Scientist: The target is the sulfur carrier subunit of a bacterial molybdopterin synthase, with this sequence: MKISVRLFGTLGRNRPDYEPAATGFEIEIPENAKVGDLLAHLKIVESDRAVVAINARVLKPDDILPSGAVVHVFQSVFGG

The binder is a nanobody that starts as: QVQLQESGGGLVQAGGSLRLSCAASGSIRGMHILGWYRQAPGKLRELVAAIIEGEPPVYADSVKGRFTISRDNAKNTVYLQMNSLKAEDTAVYYCNALRETYEGDYNYWGQGTQVTVSS

This is the structural model for those sequences.
Amino acid sequence: MKISVRLFGTLGRNRPDYEPAATGFEIEIPENAKVGDLLAHLKIVESDRAVVAINARVLKPDDILPSGAVVHVFQSVFGG
Amino acid sequence: QVQLQESGGGLVQAGGSLRLSCAASGSIRGMHILGWYRQAPGKLRELVAAIIEGEPPVYADSVKGRFTISRDNAKNTVYLQMNSLKAEDTAVYYCNALRETYEGDYNYWGQGTQVTVSS
């Protein structure tokens, strides 16, 4: 299934396929993938303190990603 | 450089309301994310609510329907209206503003304001 991802803060840095301040990028992931599977695919580790939001809701790693989702990923703690 | 200063915290009984304000020393127009986070003793800082540019506001499940984030660009201020407060809402509340640019990120945090909800 296809989903759109927008990364914020340092999560988007040093990614060759990601342009900061852009509308995000599209990825292909397995059907019924969880939020945790997405974070692993993006190589976002627990120390990044990522917050995942879809449809105005904060999601947890065990939540299922809806097909065609627009996913916003940002950090809850992050140096200035 | 933008500085953020929270106000409006305090002691309130369960079921009560508070309105937090976050005054910025510069323009909040053009910020990609404006948000409120909270940290209770012994817990990690968690997102409470955020305004993401071009999107409806985002809320944590624990506060949805009770809290409302808003902003006033003319006053360079972000608000968090907190209704139906519970003891579990006791925490230090932090304001956050993020602007991404091609050359780097500008990420600003306030110093926090204590909210204490007595049961």
């Amino acid at each position: 299934m296809k989903i759109s991802v927008r990364l914020f803060g340092t999560l988007g840095r040093n990614r060759p396929d990601y342009e900061p301040a852009a509308t995000g990028f599209e990825i292909e992931i397995p059907e019924n993938a969880k939020v945790g599977d997405l974070l692993a695919h993006l190589k976002i580790v627990e120390s990044d303190r990522a917050v995942v939001a879809i449809n105005a809701r904060v999601l947890k790693p065990d939540d299922i990603l809806p097909s065609g989702a627009v996913v916003h990923v940002f950090q809850s703690v992050f140096g200035g | 450089q933008v500085q953020l200063q929270e106000s409006g915290g305090g002691l309130v009984q369960a079921g009560g309301s508070l309105r937090l304000s976050c005054a910025a020393s510069g323009s909040i127009r053009g910020m990609h994310i404006l948000g409120w986070y909270r940290q209770a003793p012994g817990k990690l800082r968690e997102l409470v609510a955020a305004i993401i540019e071009g999107e409806p506001p985002v809320y944590a499940d624990s506060v949805k329907g009770r809290f409302t984030i808003s902003r006033d660009n003319a006053k360079n201020t972000v608000y968090l209206q907190m209704n139906s407060l519970k003891a579990e809402d006791t925490a230090v509340y932090y304001c956050n503003a993020l602007r991404e640019t091609y050359e780097g990120d500008y990420n600003y945090w306030g110093q926090g304001t204590q909210v204490t909800v007595s049961s």

Where does it sit?

Colleague: The structures and binding outcomes here are all computed rather than measured, and numbering runs sequentially along each chain, with no antibody scheme. The binder's I33, L47 and I52 cover a hydrophobic patch formed by the target's strand residues F8, V51 and F74. In CDR3, E100 hydrogen-bonds to the backbone of target G9, and D105 forms a salt bridge with R13 in a target helix.

Scientist: Each step mutates the best design so far, the reference, and is compared with it. What happens to binding when the binder carries L98F/G104R?

Colleague: It probably improves, so this becomes the reference. In CDR3, L98 rests against target F8, while the larger phenylalanine also reaches G9. G104 only grazes target R13, whereas R104 makes a backbone hydrogen bond to it, as binder Y102 now does too. Fuller packing or a better-anchored loop could explain the gain.

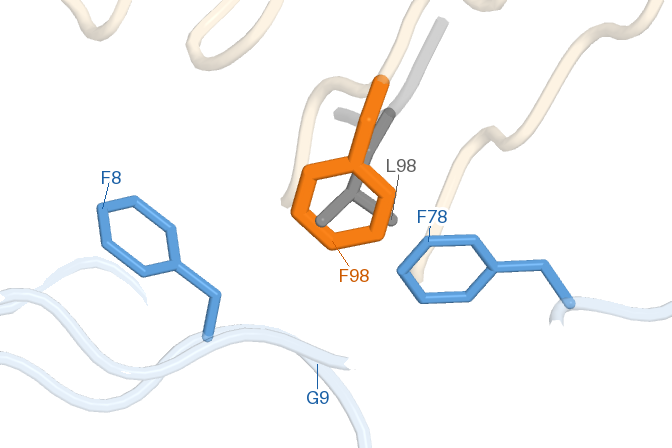
L98F beside target F8, G9 and F78, with the old side chain gray, the new one orange and target residues blue. Throughout, dashed lines are the polar contacts of just the one model drawn; only those that persist from model to model count as bonds in the text.

Scientist: After D105L/N107A, does the binder bind more or less avidly?

Colleague: Far less avidly, the prediction suggests. In the reference, D105 lies against target G9 and pairs with R13, while N107 brushes the target's terminal G79 and G80. The variant cannot be placed reliably, so its contacts are unknown. Leucine cannot form the salt bridge, which is a plausible cause.

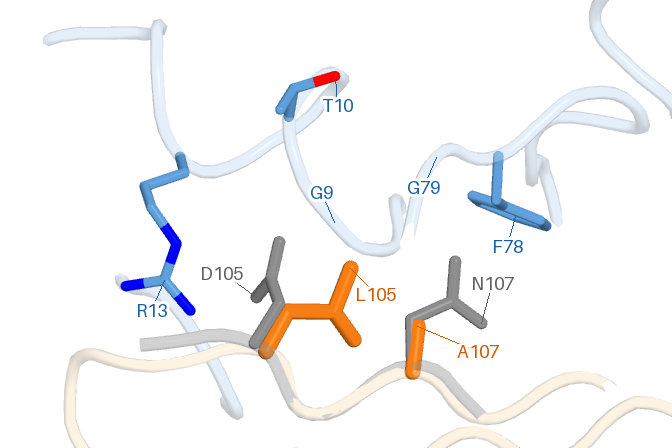
D105L/N107A laid onto the reference pose, near target G9, R13 and G79.

Scientist: Up, down or flat: binding after E100A/Y102F?

Colleague: Predicted sharply down, with no trustworthy pose. In the reference CDR3, E100 contacts target F8 and A21, hydrogen-bonds to the G9 backbone and pairs with R13. Binder Y102 lies against target E19 and P20 and has a backbone bond to R13. Alanine removes a well-connected carboxylate and phenylalanine just a hydroxyl, so I suspect E100A more.

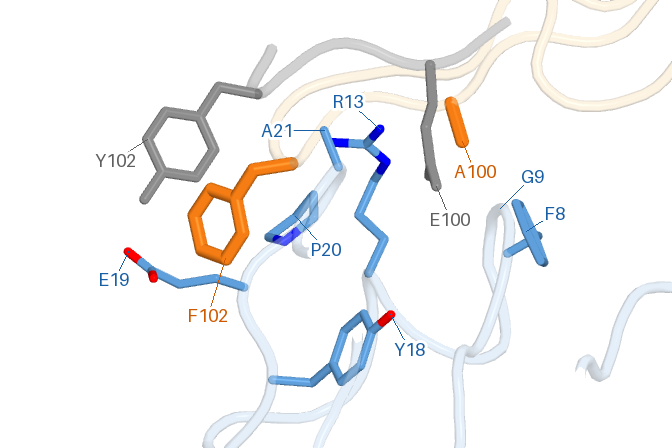
E100A/Y102F laid onto the reference pose, near target F8, G9, R13 and P20.

Scientist: Is H32N/V58M likely to hurt the interaction?

Colleague: No, it is predicted to help, and both mutations are kept. In CDR1, either residue at 32 only skims target R6 and F8. In CDR2, methionine retains valine's contacts with target A53 and A56 and adds target V58 and F74, although binder L47 loses F74. The long, flexible side chain may fill this hydrophobic surface better, but H32N could contribute.

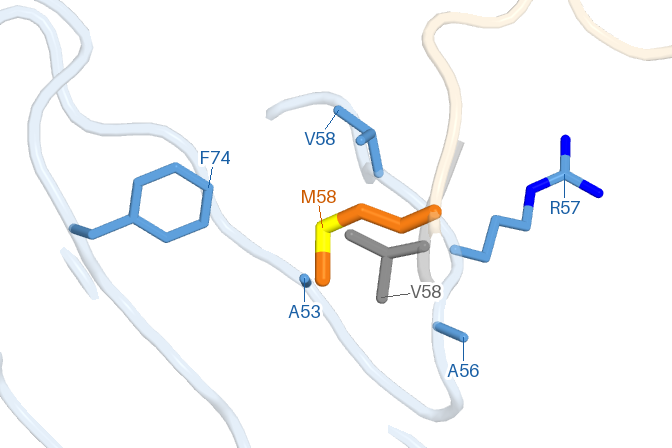
V58M among target A53, A56, V58 and F74.

Scientist: What happens to binding with Y102L/E103D?

Colleague: It probably deteriorates. Leucine keeps the backbone bond to target R13 but loses tyrosine's packing against P20. D103 gains a backbone bond to R13, which E103 hardly reaches. Elsewhere, binder L47 regains target F74 and binder P56 loses target A56. Aromatic rings stack well on proline, so losing that contact may outweigh the gains.

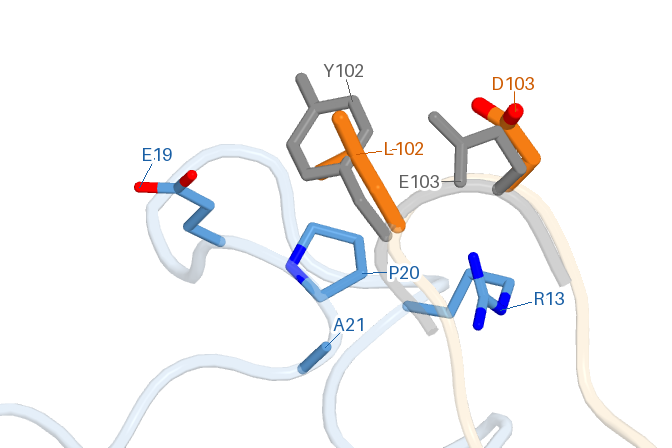
Y102L/E103D near target R13, E19 and P20.

Scientist: Is binding more or less avid after Y102P/D105E?

Colleague: Much less avid, by prediction, and no dependable pose emerges. Proline removes the ring that meets target P20 and restricts the CDR3 backbone. Glutamate keeps the charge of D105 but is longer, which might spoil the fit against target G9 and R13. Either could be responsible.

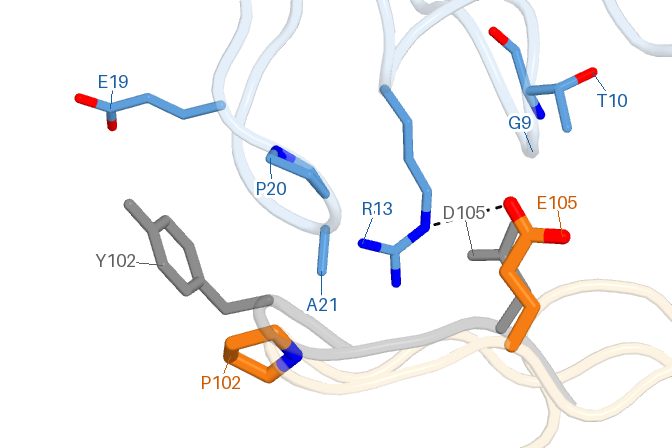
Y102P/D105E near target G9, R13 and P20.

Scientist: Up, down or flat after P57Y/F98N?

Colleague: Far down in the prediction, with the binder's placement uncertain. In the reference, P57 of CDR2 scarcely meets target A56, while F98 covers target F8 and G9. A small, polar asparagine is probably a poor partner for that aromatic surface, though replacing the proline could also reshape CDR2.

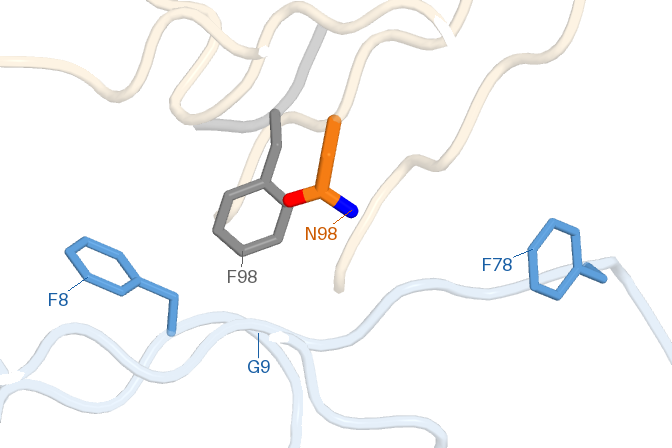
F98N beside target F8, G9 and F78.

Scientist: Would E100Y/R104E hurt the interaction?

Colleague: Yes, it is expected to hurt badly, and the new contacts cannot be assigned. Tyrosine puts a bulky ring where E100 fits against target F8 and A21 and bonds to the G9 backbone. R104E reverses a charge beside target R13, but the existing bond there is a backbone one, so losing E100 seems the likelier problem.

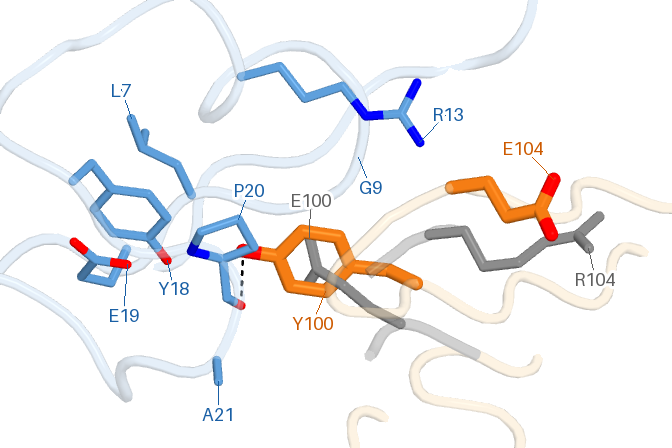
E100Y/R104E near target G9, R13 and A21.

Scientist: What happens when the binder carries P56I/Y102P?

Colleague: Binding probably deteriorates. In CDR2, isoleucine touches target A56 as proline does. P102 preserves the backbone bond to target R13 but gives up P20, again suggesting that the ring is useful. The drop is smaller than with Y102P/D105E, which hints that D105E does harm of its own.

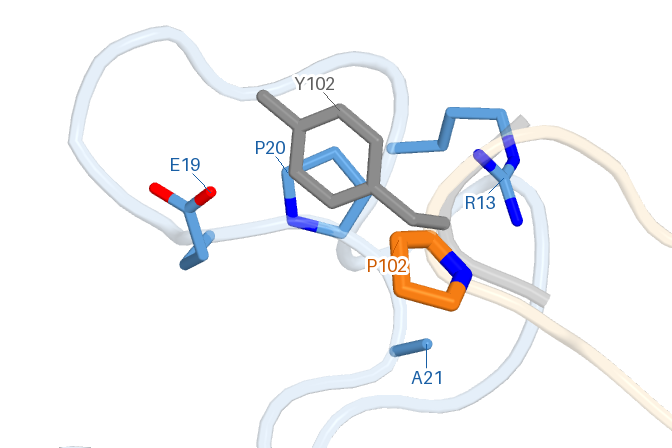
Y102P near target R13, E19 and P20.

Scientist: After P56L/Y59D, does it bind more or less avidly?

Colleague: More avidly, according to the prediction, and this is the new reference. In CDR2, L56 has less contact with target A56 than proline does, and position 59 only grazes target V58 as either tyrosine or aspartate. The contacts don't explain this gain.

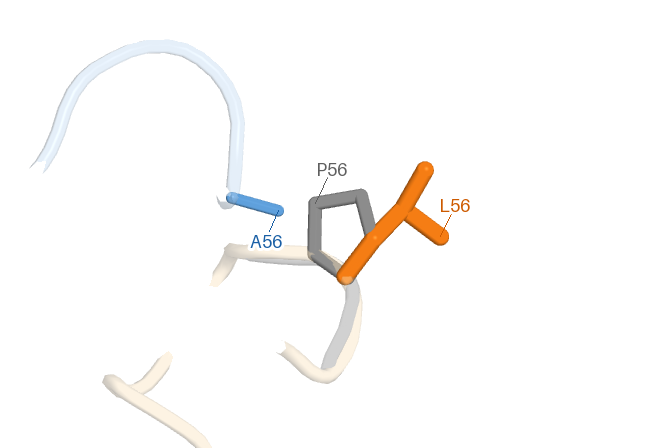
P56L beside target A56.

Scientist: Up, down or flat with F98V/E103Y?

Colleague: Predicted steeply down, without a reliable pose. Valine is hydrophobic but probably too short to replace the ring over target F8 and G9. Binder E103 makes only glancing contact with target R13, though exchanging its charge for a large ring might also cost something.

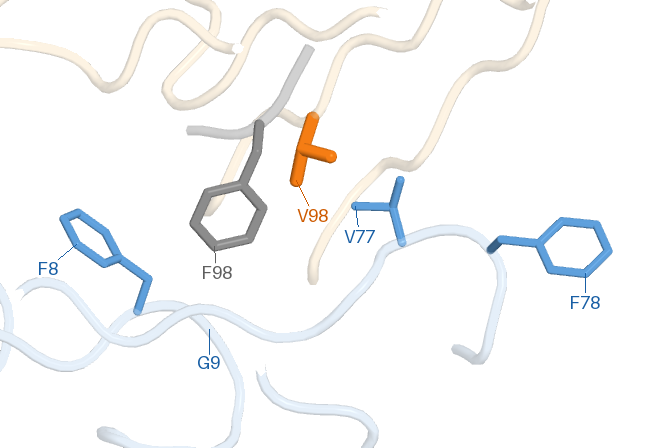
F98V beside target F8, G9 and F78.

Scientist: Is F98Y/N107V likely to hurt?

Colleague: Yes, the predicted loss is large. Y98 still covers target F8 and G9, and adds contact with F78 and a hydrogen bond to the G9 backbone. Valine trades the hydrogen bond from N107 to the target's F78 backbone for packing. Binder I33 also gains F78, while Y102 loses target P20. The lost interactions, or the cost of burying a hydroxyl, may outweigh the added contacts.

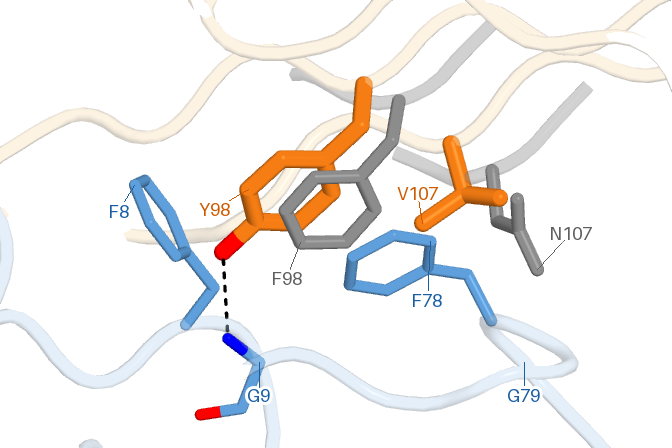
F98Y/N107V near target F8, G9, F78 and G79.

Scientist: What does A50I/D105P do to binding?

Colleague: It probably deteriorates greatly. In CDR2, isoleucine packs against target F74, which alanine hardly reaches, while binder M58 exchanges F74 for target R57. P105 touches target G9 and R13 but cannot form a salt bridge; binder E100 pairs with R13 instead. Binder R45 loses its backbone bond to target R49, and Y102 loses target P20. Removing D105 is again a suspect, though crowding around F74 may contribute.

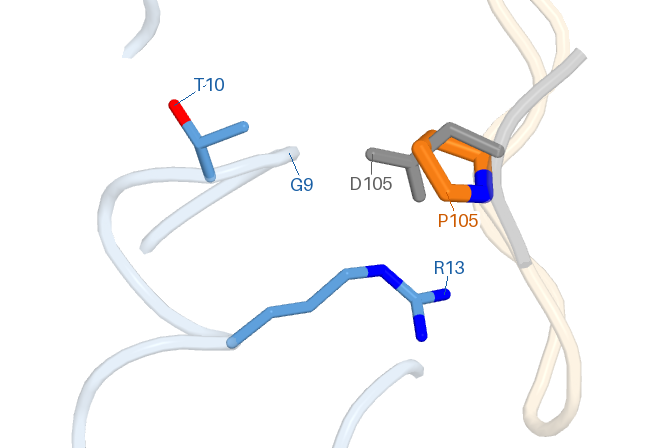
D105P beside target G9, T10 and R13.

Scientist: More or less avid after E100Y/T101S?

Colleague: Far less avid is the prediction, and the pose is unresolved. T101 has a backbone bond to target R13, which serine could in principle keep. Tyrosine at 100 removes the carboxylate facing the target's G9 backbone. E100Y now fares badly with two different partners, strengthening the case against it.

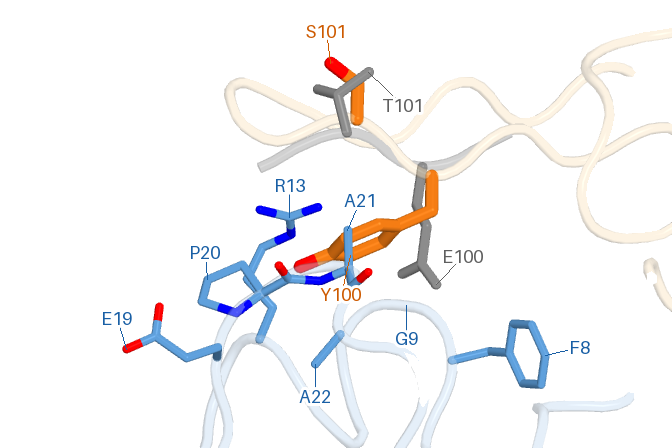
E100Y/T101S laid onto the reference pose, near target F8, G9, R13 and A21.

Scientist: Up, down or flat after M58V/E103D?

Colleague: Down, as modelled. Valine keeps target A56 and V58 but loses methionine's contacts with A53 and F74. Position 103 only skims target R13 either way, while binder E100 gains a salt bridge to R13 and Y102 loses target P20. This fits a need for length at 58, although E103D also appears in an earlier losing step.

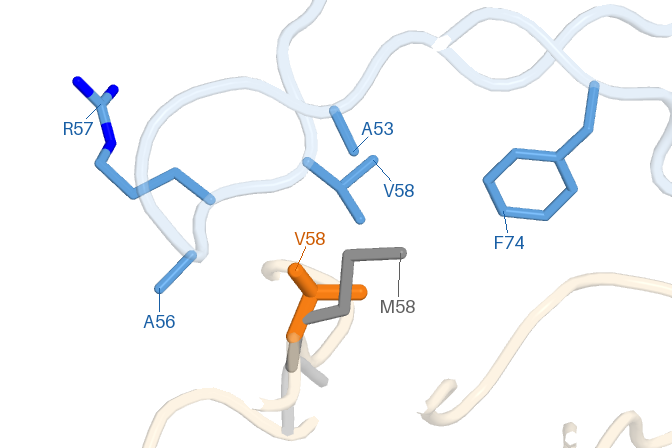
M58V among target A53, A56, V58 and F74.

Scientist: Would L56K/R104A hurt the interaction?

Colleague: No, it probably stays about the same, and the reference is unchanged. Lysine, like leucine, just brushes target A56. Alanine keeps the backbone bond to target R13, and binder W109 gains contact with target F78. The arginine side chain at 104 looks dispensable, unless the two mutations offset each other.

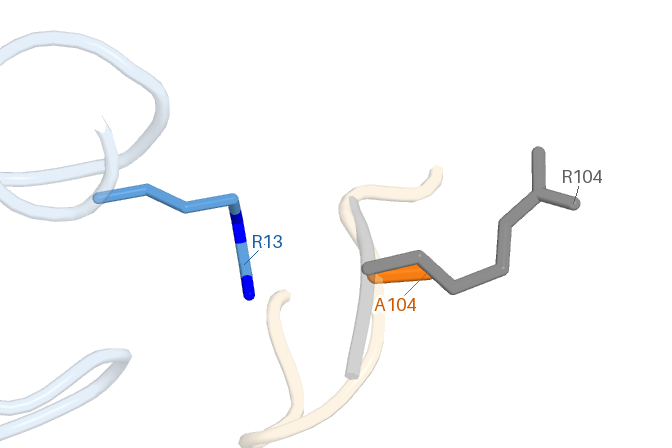
R104A beside target R13.

Scientist: What happens to binding with I52K/L56F?

Colleague: It probably deteriorates severely, and no credible pose remains. In CDR2, I52 nestles against target F8, H72 and F74, whereas L56 has little contact. Putting a charged lysine among those rings is the likelier cause, though its effect is not isolated.

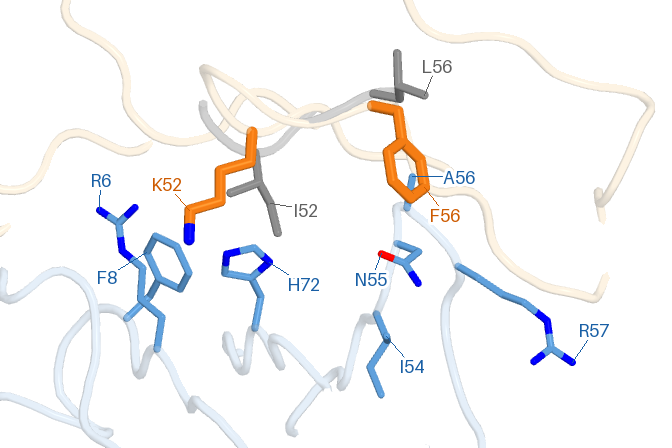
I52K/L56F laid onto the reference pose, near target R6, F8, A56 and H72.

Scientist: Which design is best overall?

Colleague: The one carrying H32N/P56L/V58M/Y59D/L98F/G104R. It is predicted to bind far better than the start, with a confidently modelled interface. Its sequence is: QVQLQESGGGLVQAGGSLRLSCAASGSIRGMNILGWYRQAPGKLRELVAAIIEGELPMDADSVKGRFTISRDNAKNTVYLQMNSLKAEDTAVYYCNAFRETYERDYNYWGQGTQVTVSS

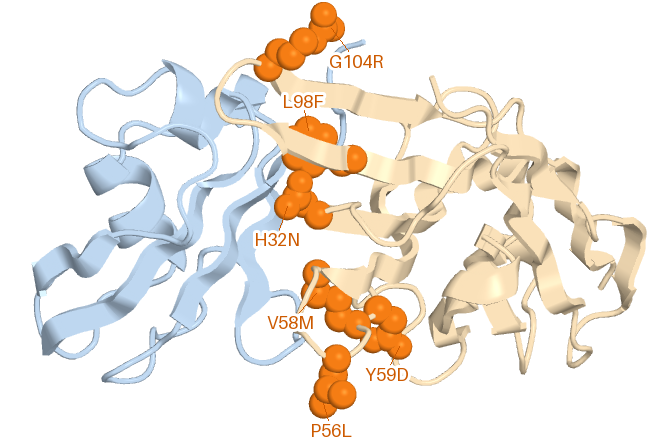
The final complex, with the target pale blue, the binder pale orange and side chains that differ from the start as orange spheres.

Scientist: What does this target want from a binder?

Colleague: The predictions favor hydrophobic cover for its strands: binder I33 and I52 against target F8 and F74, phenylalanine at 98 over F8 and G9, and a long methionine at 58 reaching A53 and F74. Beside that, they favor precise polar contacts from CDR3: E100 to the target's G9 backbone, D105 to R13 and N107 to the F78 backbone. Binder positions 101, 102 and 104 hold target R13 through backbone bonds, with the Y102 ring on target P20. Positions 56 and 104 appear more tolerant of different side chains.

The predictions disfavor a charge at 52, a small or polar residue at 98, leucine or proline at 102, and the replacements tried for E100 and D105, even glutamate at 105. Because the mutations come in pairs, each of these single-position preferences remains an inference.